# Shaping a minibinder against a helical face of OsmC

The site on osmotically inducible protein OsmC, from an unclassified Nitrospirota bacterium, posed a problem of mixed chemistry. Its helices placed hydrophobic side chains among lysines, arginine and acidic residues, so a partner had to cover nonpolar surface while accommodating both signs of charge. Every structure and binding outcome here was computed, and nothing was measured.

Target sequence: MDEIVEVDVSLDSGMKFIGRDAEGREVVMDAAPEHGGEGAGFKPMALLLISFGTCTAMDAVSIMRKKKQDVARFSIHLKGTRVADHPRVYSKIEVRFVFFGRDLSEEAARRSVELSQEKYCSVGGMLRKAVPIDIKVETRPG

Starting binder: QSPARRAYEAVDDRLERLYLDKRHYSEAGGDPRVIDQYEATIKQLEPIDDALKAIVDAEEAEEARR

Modelled complex:
């Protein structure tokens, strides 16, 4: 059965917008001062990268935990290159996963990310139709 | 590639896919009985995956000593 996801976005003031999900959780978005905002929230294009990073990180971290890898910390870095011409889309997205922990399997880390990117990350699945995505995976001690 | 390594990779890949299938199905409001079926299959495969990993590790440790 298909899932329906609904959100609302409302103008708060100036160029500041509040996004709200069905459970009442909020995210603040705003424009930079040079574009008429106050910089009080995420720019839309940055929020897109954050949502992508979170989506694929949830897949990868869940596999690592199920494989009994003791991931003490995790970070993901996303870099999007925007074209100069409107609508100034991303022409490339670079993603770097970093798993921190004792005795982590590099193979497990790489495979967890590959599986997420291949099939399961919903945001990645949509983005790959429009933009090249380059992946790097690292494991580090503790 | 040894037969044990090939078998390990096949079982491990299936297991990793089951972890994600289960998680995504659950997050979409999935039927608890189907979720239980995922978990049952995972529990069957985990000891097999562990055993194959141990065989592969032993083979590779022996090869490194040559």
């Amino acid at each position: 059965m298909d899932e329906i996801v609904e959100v609302d976005v409302s103008l708060d003031s100036g160029m500041k917008f509040i996004g709200r999900d069905a459970e009442g959780r909020e995210v603040v978005m705003d424009a930079a001062p040079e574009h008429g905002g106050e910089g009080a929230g995420f720019k839309p294009m940055a929020l897109l990268l954050i949502s992508f990073g979170t989506c694929t990180a949830m897949d990868a971290v869940s596999i690592m935990r199920k494989k009994k890898q003791d991931v003490a910390r995790f970070s993901i870095h996303l870099k999007g290159t925007r074209v100069a011409d409107h609508p100034r889309v991303y022409s490339k997205i670079e993603v770097r996963f970093v798993f921190f922990g004792r005795d982590l399997s590099e193979e497990a880390a790489r495979r967890s990310v590959e599986l997420s990117q291949e099939k399961y990350c919903s945001v990645g699945g949509m983005l790959r139709k429009a933009v090249p995505i380059d992946i790097k995976v690292e494991t580090r001690p503790g | 590639q040894s037969p044990a390594r090939r078998a390990y990779e096949a079982v491990d890949d299936r297991l990793e896919r089951l972890y994600l299938d289960k998680r995504h199905y659950s997050e979409a409001g999935g039927d608890p009985r189907v979720i239980d079926q995922y978990e049952a299959t995972i529990k069957q495969l985990e000891p097999i995956d562990d055993a194959l990993k141990a065989i592969v590790d032993a083979e590779e440790a022996e090869e490194a000593r040559r």

The 66-residue binder approached mainly through its first helix, with L20 lying against target D59, I63, L115 and Y120. Each variant was made from, and compared with, the best design so far, called the reference. All changes were to the binder, and target residues are labelled as such.

## The first helix and the second helix behind it

The first variant combined E16R and Y19L. E16 had rested against target I63 and formed salt bridges with target K67 and R111, while Y19 leaned on target K66. Computed binding fell sharply, and the binder could not be placed reliably. Arginine may have been repelled by the former partners of E16, but the loss of the aromatic ring could also have been responsible.

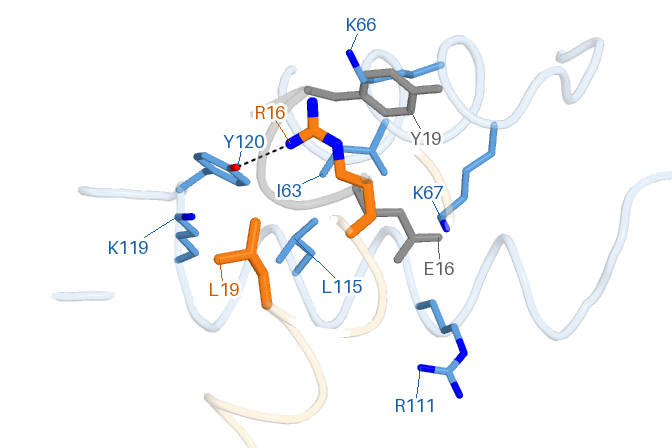
E16R and Y19L near target I63, K66, K67 and R111, with old side chains in gray, new ones in orange and target residues in blue. The close-ups each come from a single predicted structure, whose polar contacts are dashed; only those that persist from model to model count as bonds in the text.

H24Y replaced a histidine that hydrogen-bonded to target D59 and touched target Y120. Computed binding went up, and this variant became the reference. Tyrosine kept both interactions and also lay against target D59. Its larger ring probably covered more surface while still offering the carboxylate a hydrogen-bond donor.

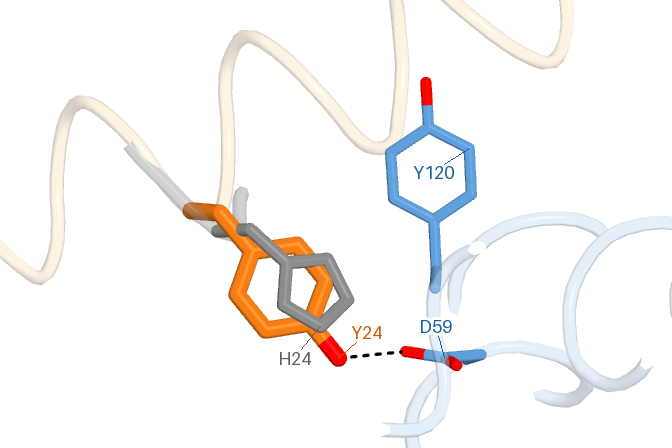
H24Y beside target D59 and Y120.

V34T changed a second-helix residue with no lasting target contact. Computed binding held level, and the reference stayed. Threonine also remained clear of the target, and shifts in the first helix's contacts with target R111 had no apparent net effect.

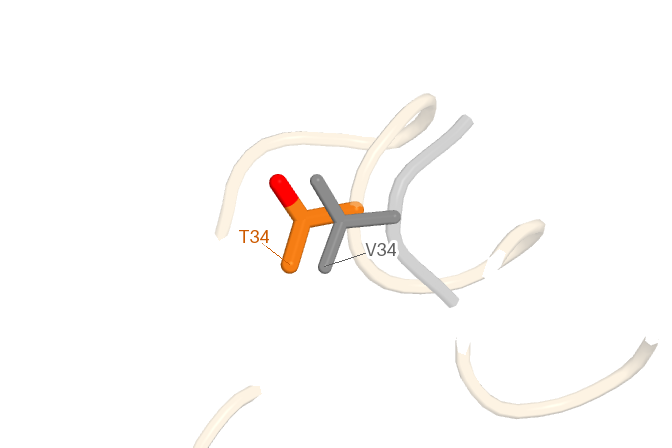
V34T, with no target residue close enough to draw.

R17H was paired with R23Y. R17 had touched target L115, paired with target E118 and made a backbone hydrogen bond with target Y120, though it sat near the like charge of target K119. R23 had lain against target M58, paired with target D59 and hydrogen-bonded to target S62. Computed binding went down, leaving no dependable pose. Two salt bridges had been given up at once, so neither could be singled out.

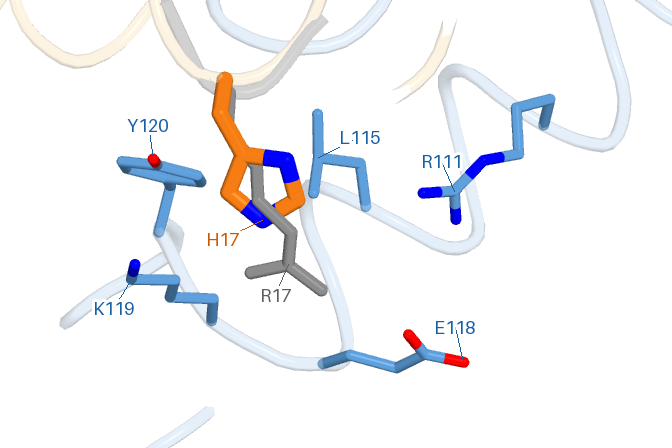
R17H near target L115, E118, K119 and Y120.

P32K altered another second-helix position that stood apart from the target. The change made little difference to computed binding and was not kept. Lysine found no partner, presumably because the target was out of reach.

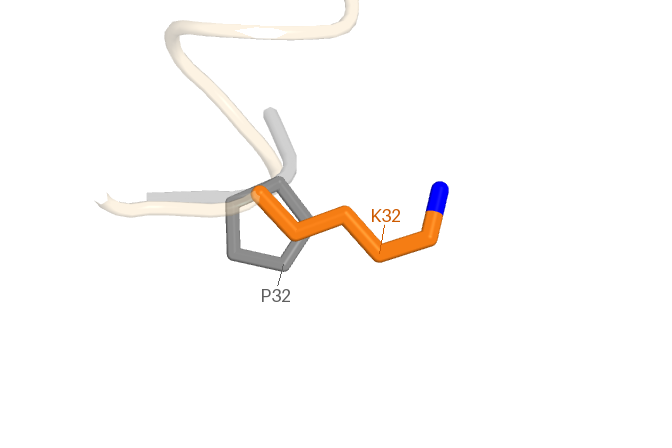
P32K, with no target residue near enough to show.

R23G removed the side chain that met target M58, D59 and S62. Computed binding declined. Glycine held none of these contacts, suggesting that the arginine's reach and charge were useful, although glycine may also have loosened the helix.

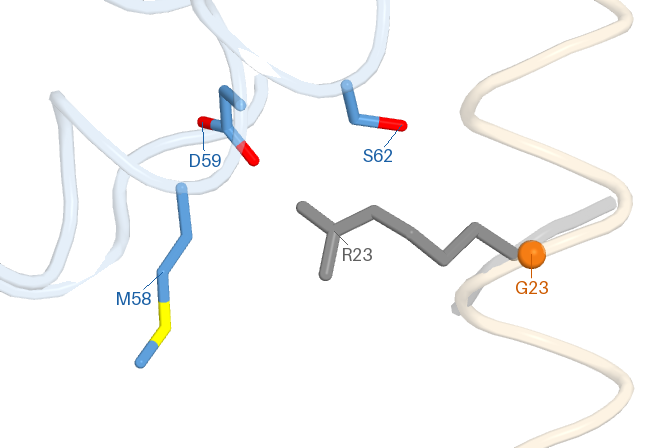
R23G opposite target M58, D59 and S62.

## The surface around target I63, K66 and K67

D12Q and E16Q turned two acids into amides. D12 had formed salt bridges with target K67 and R111, and E16 now paired with target K67 and touched target I63. A steep drop in computed binding followed, with no trustworthy placement. This basic patch probably needed some negative charge opposite it, though the variant could not show at which position.

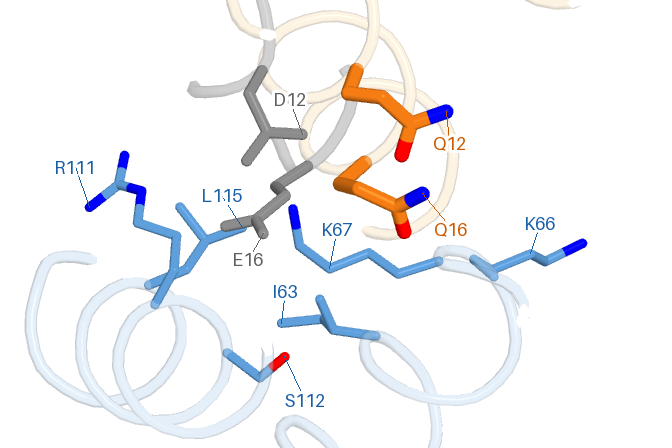
D12Q and E16Q near target I63, K67 and R111.

Y19Q, made alone, replaced the ring resting against target K66. Computed binding went far down, and the pose became uncertain. An aromatic face can cover a lysine's methylene groups and attract its charge, which a flexible amide would probably do much less well.

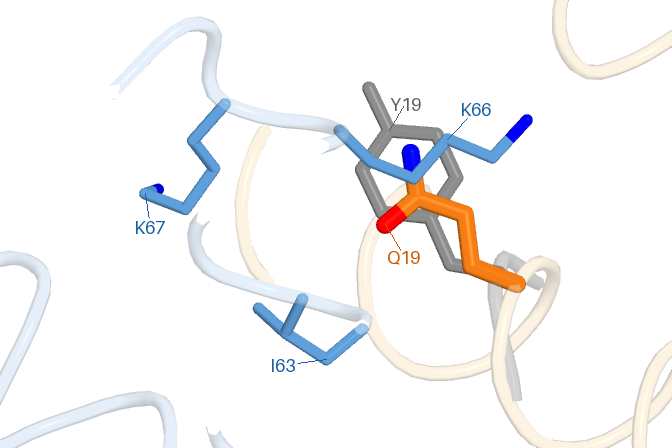
Y19Q beside target I63, K66 and K67.

E16V exchanged the glutamate touching target I63 and K67 for a short, branched hydrocarbon. The result was lower computed binding. Valine touched both residues and target L115, but the salt bridge was gone, as was the one between D12 and target R111. Its small size and poor helix propensity may have left too little compensation.

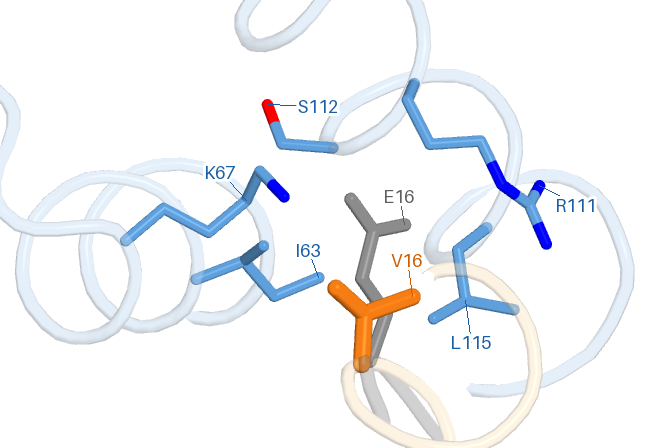
E16V among target I63, K67, R111 and L115.

E16L replaced the same glutamate, together with Q44A at a second-helix position lacking regular target contact. Computed binding rose, and both changes entered the reference. Leucine touched target I63, K67 and L115, while A44 stayed off the interface. Elsewhere, Y8 gained a hydrogen bond to target K67, Y19 reached target S62, and D12 again lost target R111.

Valine had touched the same residues, so the contacts alone did not explain the difference. Leucine may have filled the space better, and both leucine and alanine suit helices, but neither change was tested alone.

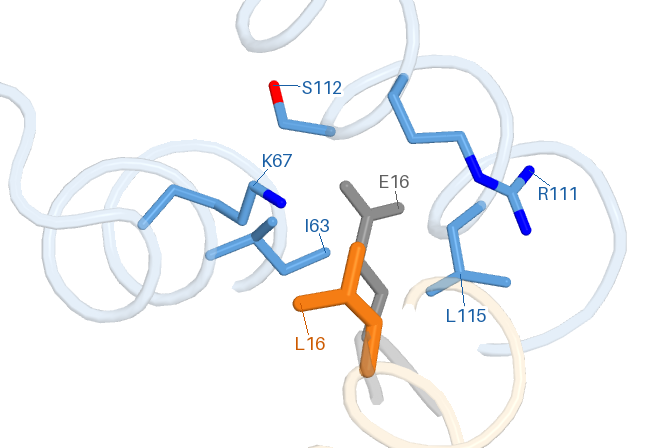
E16L among target I63, K67, R111 and L115.

D12Y and D49Y put rings in place of two aspartates. D12 had paired with target K67, which D49 only grazed from the second helix. Computed binding dropped heavily, and no reliable pose emerged. Lost charge complementarity was a plausible cause, as was the added bulk.

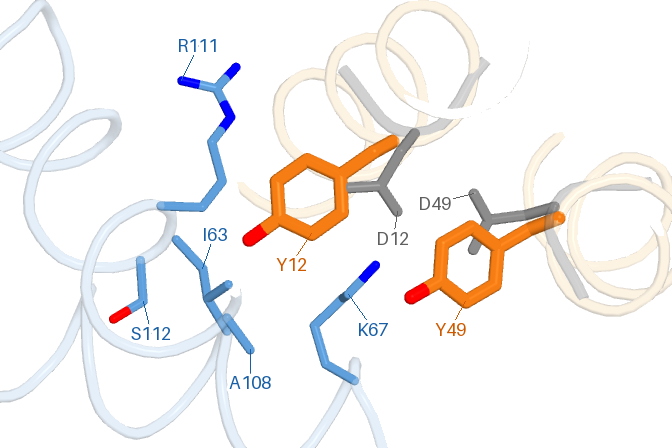
D12Y and D49Y laid onto the earlier design's pose, near target I63, K67 and R111.

A10I enlarged a first-helix residue that had no consistent target contact. Computed binding was essentially unchanged, so alanine was retained. Isoleucine made no lasting contact either, and its extra hydrophobic surface apparently went unused.

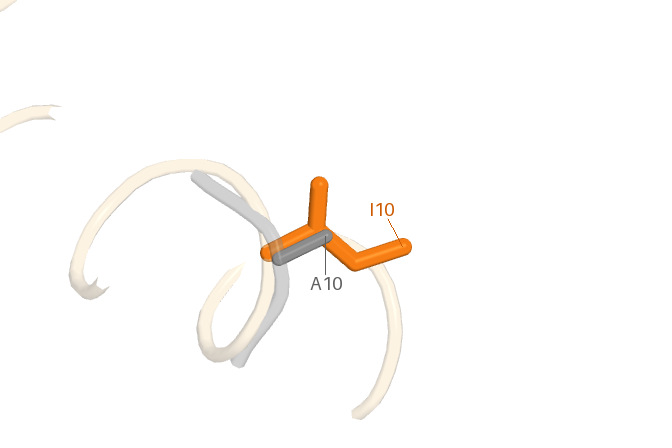
A10I, with no target residue within drawing range.

## The middle of the interface and its charged edges

Y19V and L20A shrank two neighbors. Y19 had touched target S62 and K66, and L20 had nestled against target I63, L115 and Y120. Computed binding plunged, and the binder's position was left unresolved. The pair probably removed much of the central packing, though the share due to L20A was unknown.

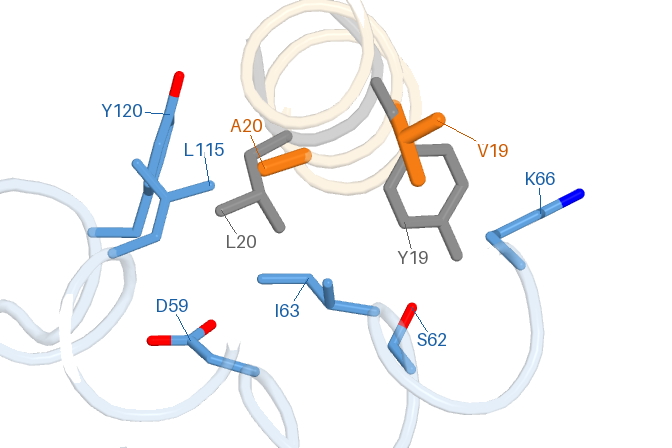
Y19V and L20A facing target S62, I63, K66, L115 and Y120.

K22Q neutralized a lysine that had no persistent contact in the reference, although it had been near target K66 in the starting design. Computed binding went up, making this the new reference. Glutamine only brushed target K66. L16 gained contact with target R111, Y19 with target K67, and L20 with target D59, while several others were lost, including the salt bridge from E46 to target K66. Removing a positive charge near a basic surface may have let the helix settle more favorably.

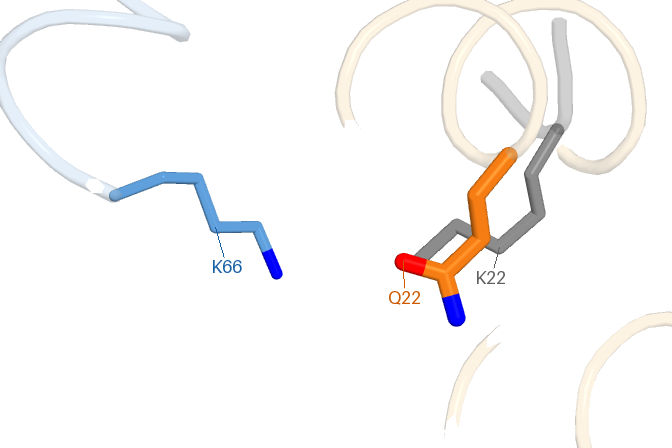
K22Q beside target K66.

D12N and Q22Y changed the aspartate paired with target K67 and the glutamine skimming target K66. Computed binding was much lower. Each new residue made only glancing contact with its respective lysine. R23 also lost target S62, and Y24 lost a hydrogen bond to the backbone of target Y120. Since asparagine resembles aspartate in shape, the missing charge was a likely contributor, but an effect of Y22 could not be excluded.

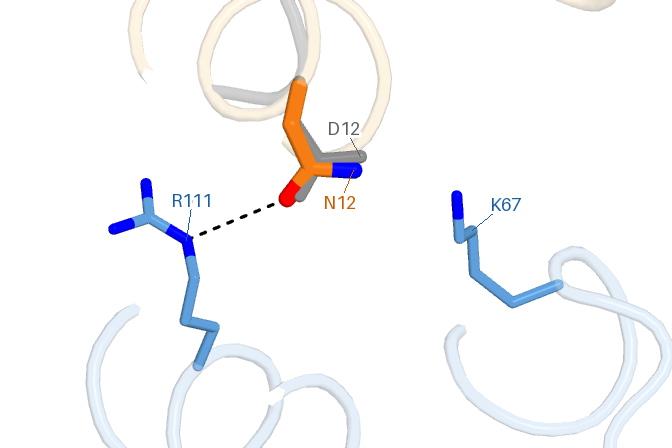
D12N near target K67 and R111.

L20W was combined with D49Y. L20 had sat among target D59, I63, L115 and Y120, and D49 now formed a salt bridge with target K67. Computed binding went down steeply, without a credible pose. Tryptophan may have overfilled the central space, although the loss of the acid offered another explanation.

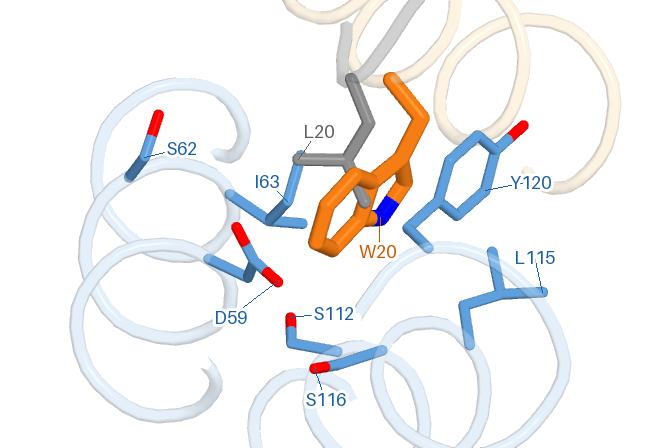
L20W among target D59, I63, L115 and Y120.

L16M accompanied R23N. L16 had touched target I63, K67 and R111, while R23 engaged target M58, D59 and S62. Computed binding decreased. Methionine preserved leucine's contacts, whereas asparagine hydrogen-bonded to target S62 and K66 but lost target M58 and the salt bridge to target D59. D12 regained target R111, and Y19 lost target K67. The earlier R23G result pointed to the missing arginine as the likelier cause, without clearing methionine.

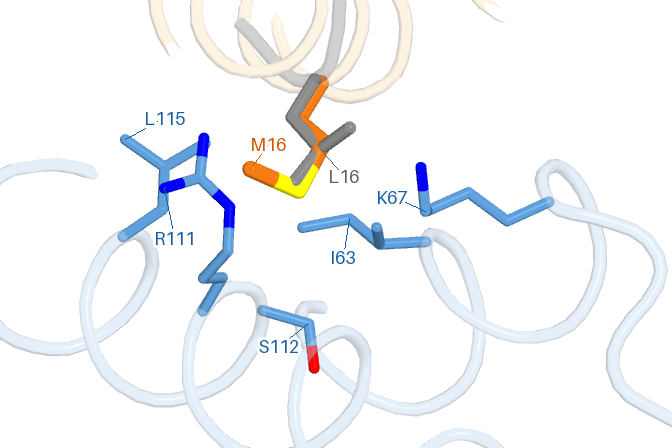
L16M near target I63, K67, R111 and L115.

## The complex as a whole

The best design was the K22Q variant, which carried E16L, K22Q, H24Y and Q44A. Its computed binding was far above that of the start, and its interface was predicted with confidence.

Final binder: QSPARRAYEAVDDRLLRLYLDQRYYSEAGGDPRVIDQYEATIKALEPIDDALKAIVDAEEAEEARR

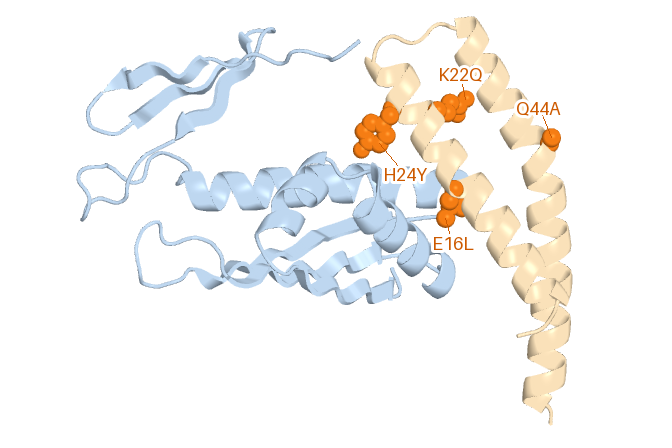
The final complex, with the target in pale blue, the binder in pale orange and the side chains that differ from the start as orange spheres.

## What this target wants from a binder

The predictions favored a hydrophobic center on the first helix, with leucines at 16 and 20 covering target I63 and its neighbors. Tyrosine suited position 19, against target K66 and K67, and position 24, where it touched target Y120 and hydrogen-bonded to target D59. Neutral glutamine was preferred to lysine at 22.

Around that center, the favored design matched charges: D12 and D49 with target K67, D13 with target R111, R5 with target E107, R17 with target E118, and R23 with target D59. Of these binder residues, only R23 was changed in isolation.

The predictions argued against glutamine at 19, valine at 16 and glycine at 23. Paired changes also cautioned against removing the acid at 12 or 49, resizing L20, or placing arginine at 16. Single changes away from the interface, at 10, 32 and 34, brought no computed gain.